Target, a putative bacterial DNA methylase (possibly one domain of it): MYFLPYNRSLKEFSRELRNHSTLSEILLWNKLKAKNFRGYSFNRQKPLGNYIVDFYCKKLGLVIEVDGDSHVHPEAVLKDNVRQKVLEDLGLEFFRIPDAEIKRQMLEVLDSLNRLIDKLEEEKGLDKTNFV

Starting binder, a nanobody: EVQLVESGGGVVQPGRSLRLSCAASGFDISLYYMHWVRQAPGKGLEWIGNIIYFGATRYNPSLKSLVTISRDDSTNTLYLQMNSLRAEDTAIYYCARSGGGISGGGKVYWGKGTLVTVSS

Here is the predicted structure of the unmutated complex.
């Protein structure tokens, strides 16, 4: 986990995080970039309010995050996630994926993401898109 | 509304096995992280493990060889299989849905718990 200096702009810090992306973040980004996933535009390492998220699609209100296996602690799993709660209260949906699953089960990850996007399209009244 | 109801607790002898169930309603468990957590008398919460979207599981390393988490998507039910039970496994066992799924707030949703007592 990077130490975030309080006086640093989130835009500058986002740029630093993009320069230090993990392999799984790179692999997932390659599926999402350039509107390759169902025609939706995703940003990576996006500042939203006081937080930075791994991937974001504005049209869907969707945040995608890669969970590192080495950083999953029982205490973190059990705590209310203040950051996520704040963002969800603003209407954002979260799709969180363990790092190992991106590396080994990319097709299953994308199938799950498809099911989530189908639900979001219906809820928000968006035109239906298809995974090709 | 999101509801989680655990069952299958009770008094069991050391060395025996026990399967707990968690019936979920108000949401599809295959679209969220689902957890098992326990709390021994006078102690804090201990995470046992979880199961995610397409069935991948993760476990607390200290419990990995003793427990198995599964779910039945057709009945919307989460399971915890516990083997070789010991007195220290006496606890209230909870299932939980963590925040960050497809819908809902950023809050962890908890069941009411089911008591497991391992006693000779």

The site combines target strand residues E93 to P98, a helical face running from E108 to K119, and a stretch of loop and helix from H71 to E88. At the start, binder Y33 and Y53 hydrogen-bond to the backbone of target R96, while binder framework residues cover target P74, V77 and L78. Numbering is sequential along each chain and follows no antibody scheme.

All structures and outcomes here are computed rather than measured, so real binding may differ. Each trial is compared with the parent, the best design up to that point.

## Trial 1: positions 99 and 104

Changing G to N at position 99 and G to S at position 104 is predicted to help binding. In CDR3, G99 only grazes target Q84, whereas N99 makes a backbone hydrogen bond to it and also hydrogen-bonds to target E93. Binder S104 brushes target N81, Q84 and R96, where glycine has no steady contact. The new hydrogen bonds plausibly explain the gain, though this trial cannot separate the mutations. Both carry forward.

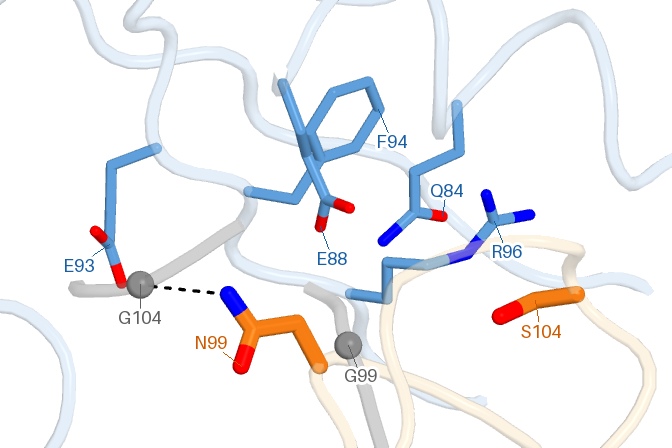
G to N at 99 and G to S at 104 near target Q84, E93 and R96, with the old binder laid onto the new pose (old side chains gray, new orange, target blue). Here and below, any dashes link polar atoms that lie close in one sampled model; the text follows the consensus of the predictions, so the two can differ.

## Trial 2: positions 53 and 105

As a result of Y to W at position 53 and G to D at position 105, much predicted affinity is lost. In CDR2, Y53 lies against target F95, R96 and S112 and bonds to the R96 backbone. Binder G105 skims target D80, N81, Q84 and K85. The variant cannot be placed reliably, perhaps because tryptophan lacks the tyrosine hydroxyl or because target D80 repels aspartate. The parent stays.

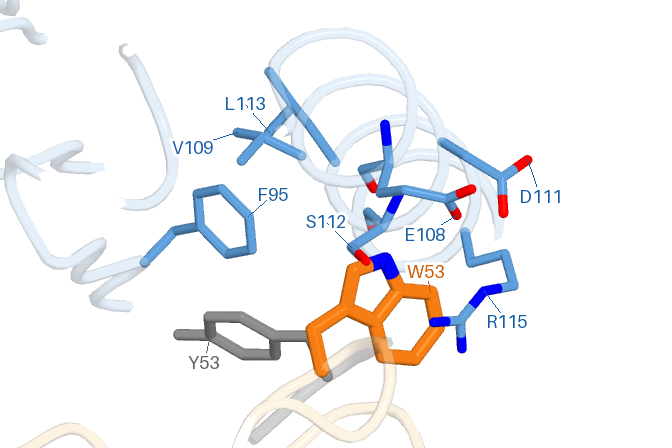
Y to W at 53, overlaid on the parent's pose, near target F95, V109 and S112.

## Trial 3: positions 54 and 103

With F to I at position 54 and S to F at position 103, the binder is expected to bind far more loosely. The parent's F54 rests against target E101, Q105, E108 and V109, and its S103 against target V77. No dependable arrangement emerges for the variant. Either the lost ring or the added CDR3 bulk could be responsible, and neither mutation is kept.

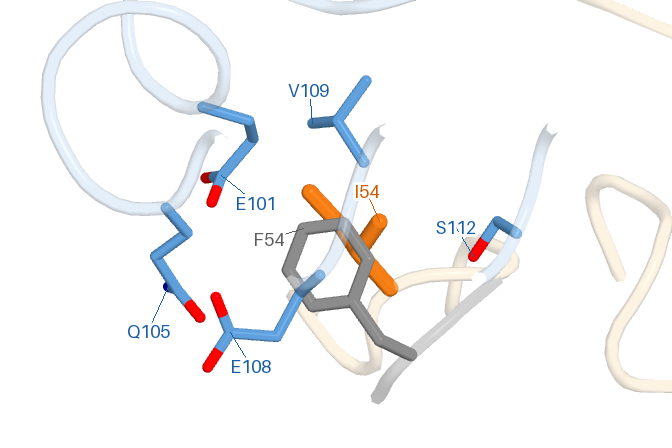
F to I at 54 among target E101, Q105, E108 and V109.

## Trial 4: positions 30 and 106

Changing S to G at position 30 and G to E at position 106 badly hurts modelled binding. In CDR1, S30 hydrogen-bonds to target R115, while binder G106 lightly touches target Q84 and E88. The variant's placement is uncertain, but removing a hydroxyl and bringing an acid near target E88 could each be costly. Both are dropped.

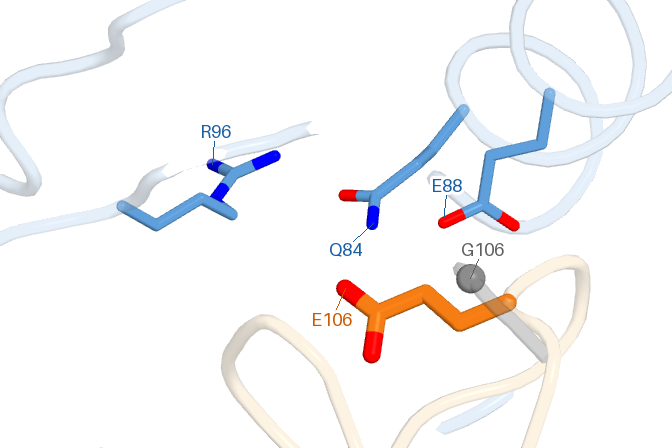
G to E at 106, overlaid on the parent's pose, near target Q84, E88 and R96.

## Trial 5: positions 31 and 33

As a result of L to I at position 31 and Y to D at position 33, computed affinity falls sharply. Binder L31 leans on target R115, and binder Y33 lies against target R96 while bonding to its backbone. Aspartate is probably too short to do both jobs, but the variant has no trustworthy pose and isoleucine may share the blame. The parent is retained.

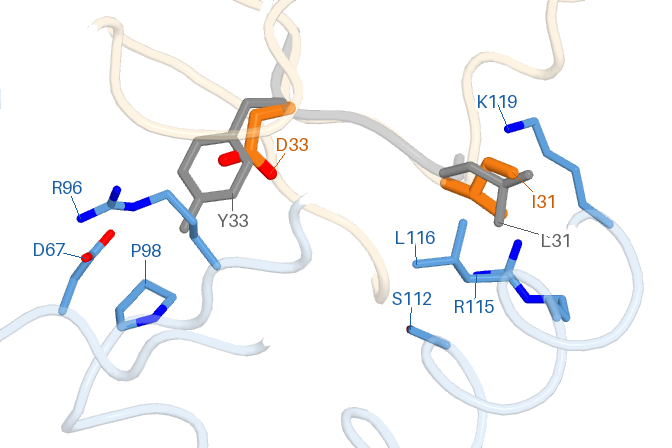
L to I at 31 and Y to D at 33, overlaid on the parent's pose, near target R96 and R115.

## Trial 6: positions 31 and 106

With L to Q at position 31 and G to D at position 106, the binder is predicted to hold the target much more weakly. A polar amide replaces the leucine against target R115, and an acid again sits at a position near target E88. Without a reliable model of the complex, either remains a possible cause. Neither carries forward.

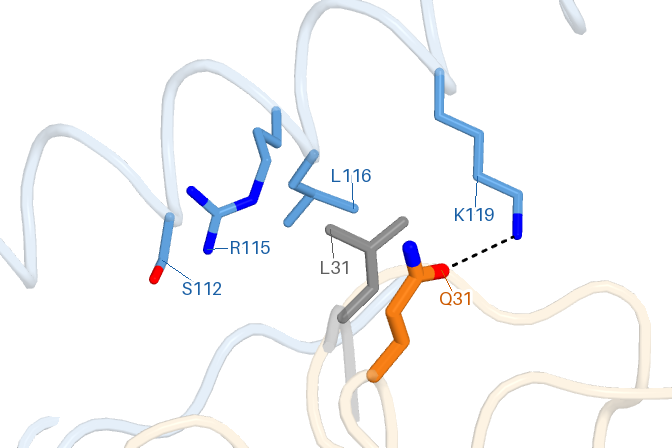
L to Q at 31 beside target R115, L116 and K119.

## Trial 7: position 31

The L to Y change at position 31 severely hurts predicted binding. Leucine's contact with target R115 gives way to an ill-defined complex, and this time a single mutation is responsible. This spot on the helix may suit a medium-sized aliphatic side chain better than a long ring with a polar tip. Leucine stays.

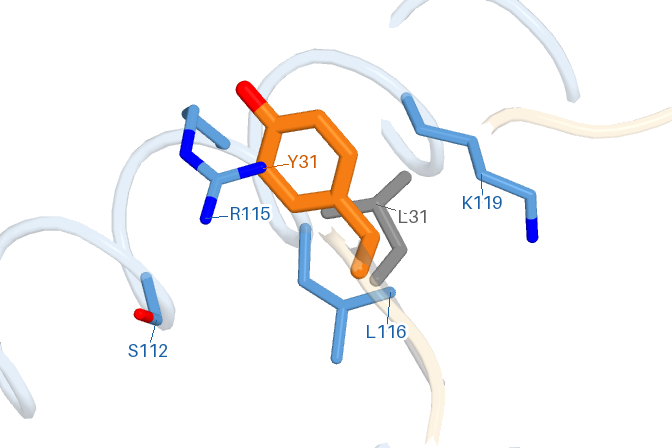
L to Y at 31, overlaid on the parent's pose, beside target S112, R115, L116 and K119.

## Trial 8: position 100

As a result of G to Y at position 100, a great deal of modelled affinity is lost. Binder G100 makes only glancing contact with target R96, so lost contacts do not explain why the variant has no clear pose. CDR3 may need glycine's flexibility here, or may lack room for a ring. The parent is unchanged.

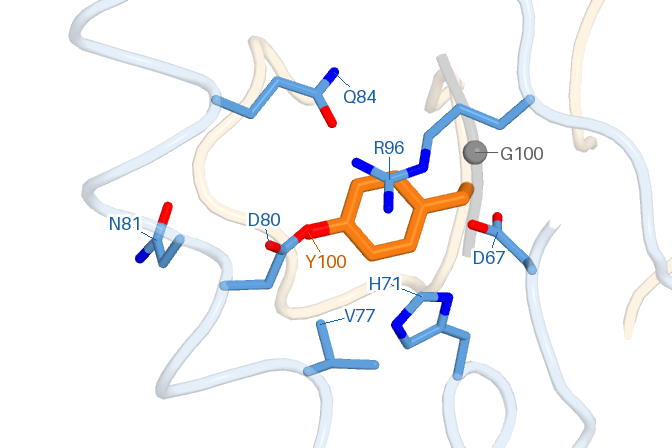
G to Y at 100 near target D67, H71, N81 and R96.

## Trial 9: position 105

With G to S at position 105, the binder is expected to bind far less tightly. The parent's glycine just reaches target D80, N81, Q84 and K85, and the serine variant cannot be positioned with confidence. Since even a small neutral side chain is costly, tight space or a backbone shape favoring glycine seems likely, which would also fit the aspartate in trial 2. Glycine remains.

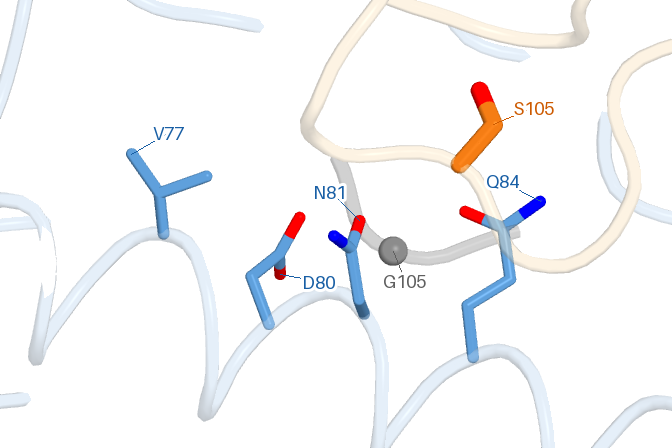
G to S at 105 near target V77, D80, N81 and Q84.

## Trial 10: position 58

The R to Y change at position 58 greatly helps predicted binding. In CDR2, R58 forms a salt bridge with target E101. Tyrosine keeps that partner through a hydrogen bond and packs against target P98 and E101, while binder Y53 gains contact with target I97. A rigid ring offering both nonpolar surface and a hydroxyl apparently suits this patch better than a flexible charge. This variant becomes the parent.

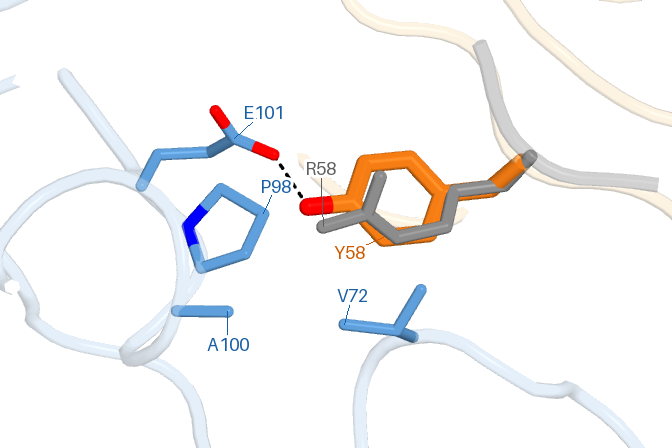
R to Y at 58 beside target V72, P98 and E101.

## Trial 11: position 54

As a result of F to N at position 54, computed affinity drops steeply. Phenylalanine spans target E101, Q105, E108 and V109, whereas the asparagine variant has no convincing placement. Even polar residues offer carbon atoms for packing, and a small amide probably cannot cover them as a ring does. The mutation is discarded.

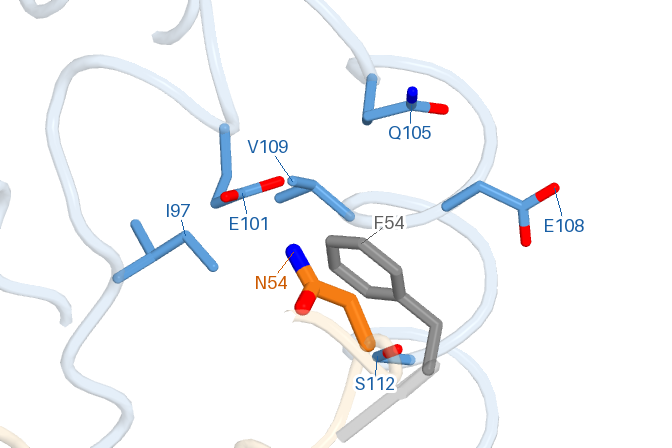
F to N at 54, overlaid on the parent's pose, among target E101, Q105, E108 and V109.

## Trial 12: positions 52 and 54

With I to G at position 52 and F to Y at position 54, the binder is predicted to bind much more loosely. Glycine removes the side chain that rests on target P98, while tyrosine keeps the ring facing target E108 and V109 but adds a hydroxyl. The resulting complex is too uncertain to tell lost packing from a poorly accommodated hydroxyl. The parent stands.

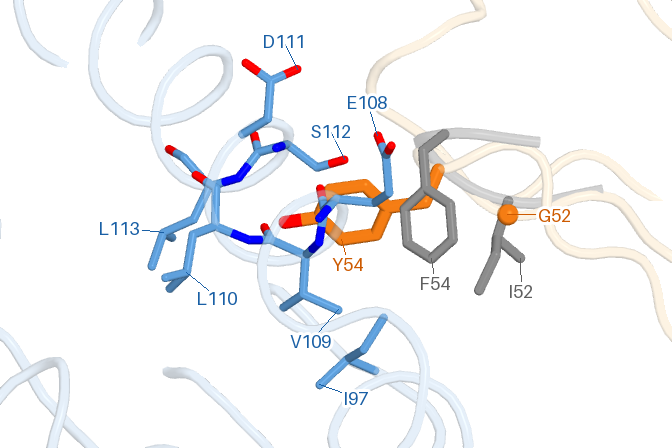
I to G at 52 and F to Y at 54, overlaid on the parent's pose, near target I97, E108 and V109.

## Trial 13: positions 54 and 101

Changing F to R at position 54 and G to D at position 101 strongly hurts modelled binding. Arginine might seem a match for target E101 and E108, which flank binder F54, yet no credible pose results. Loss of the ring would fit trial 11, although aspartate could also disturb CDR3, where binder G101 has no steady target contact. Neither is kept.

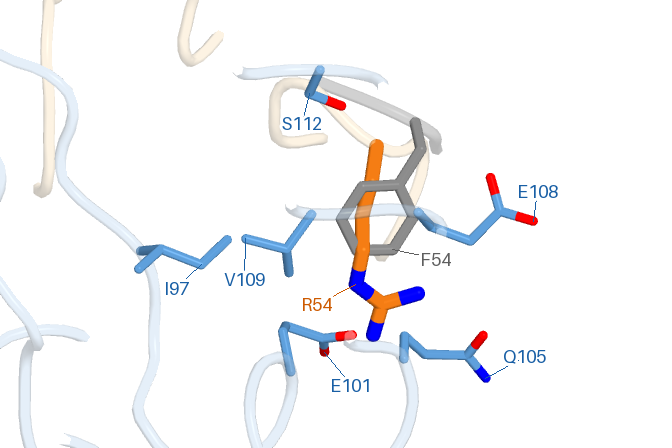
F to R at 54, overlaid on the parent's pose, among target E101, Q105 and E108.

## Trial 14: position 104

As a result of S to G at position 104, predicted affinity is essentially neither gained nor lost. Serine's light contacts with target N81, Q84 and R96 give way to a backbone hydrogen bond to N81, and binder G105 gains a backbone-to-backbone bond with target K85. This tolerated reversal suggests that binder N99 supplies most of the gain in trial 1. The parent keeps S104.

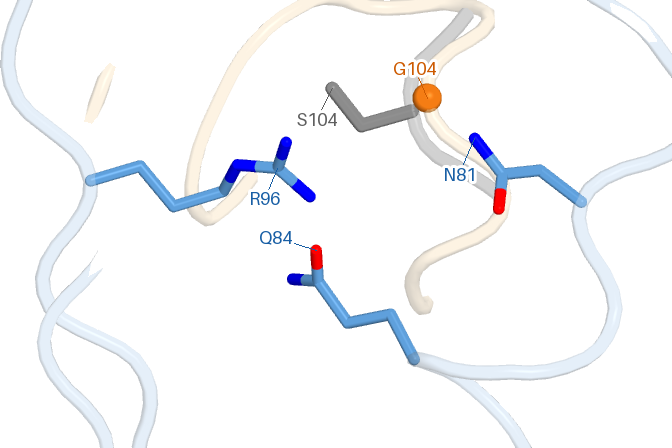
S to G at 104 near target N81, Q84 and R96.

## Trial 15: positions 30 and 54

With S to T at position 30 and F to W at position 54, the binder is expected to bind more tightly. Threonine preserves the hydrogen bond to target R115, and tryptophan meets target E101, Q105, E108 and V109 just as phenylalanine does. Elsewhere, binder I102 gains contact with target V77, and binder Y53 loses target I97. The larger ring may cover its patch more fully, but neither mutation is tested alone. Both carry forward.

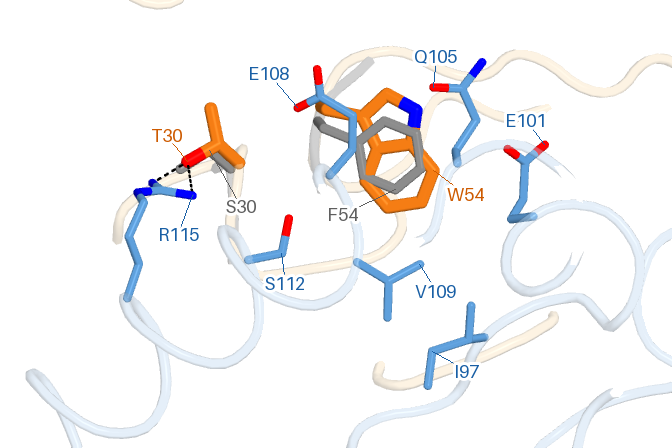
S to T at 30 and F to W at 54 with target E101, Q105, E108, V109 and R115.

## The resulting design

The trial 15 variant ranks best, with predicted binding far better than the start. It carries T30, W54, Y58, N99 and S104, and its interface is modelled with confidence.

Final sequence: EVQLVESGGGVVQPGRSLRLSCAASGFDITLYYMHWVRQAPGKGLEWIGNIIYWGATYYNPSLKSLVTISRDDSTNTLYLQMNSLRAEDTAIYYCARSNGGISSGGKVYWGKGTLVTVSS

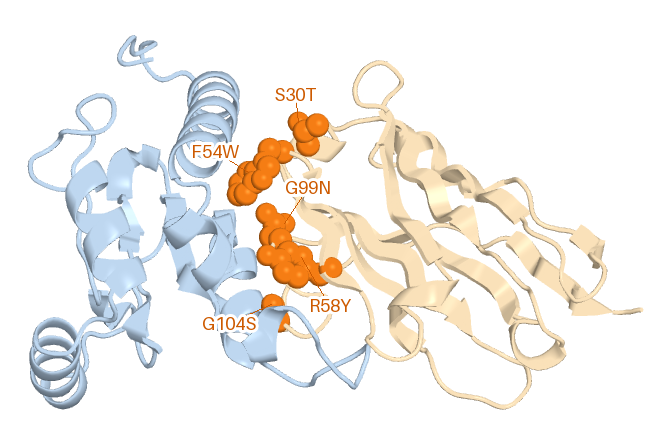
The whole final complex, target pale blue and binder pale orange, with side chains that differ from the start as orange spheres.

Along the target's strand, the predictions favor binder tyrosines at 33 and 53 bonding to the backbone of target R96, isoleucine at 52 against target P98, and asparagine at 99 bonding to target E93, though these positions are tested only in paired mutations. Around target E101, they favor tyrosine over arginine at binder position 58 and a large, mostly nonpolar ring at 54. Against target R115, they favor leucine at binder position 31 and a small hydroxyl side chain at 30.

In the binder's CDR3, the predictions favor glycine at 100 and 105, while 104 accepts serine or glycine. They disfavor tyrosine at 31 or 100, asparagine at 54 and even serine at 105. Acidic side chains in CDR3 also look best avoided, although each appears only alongside another mutation.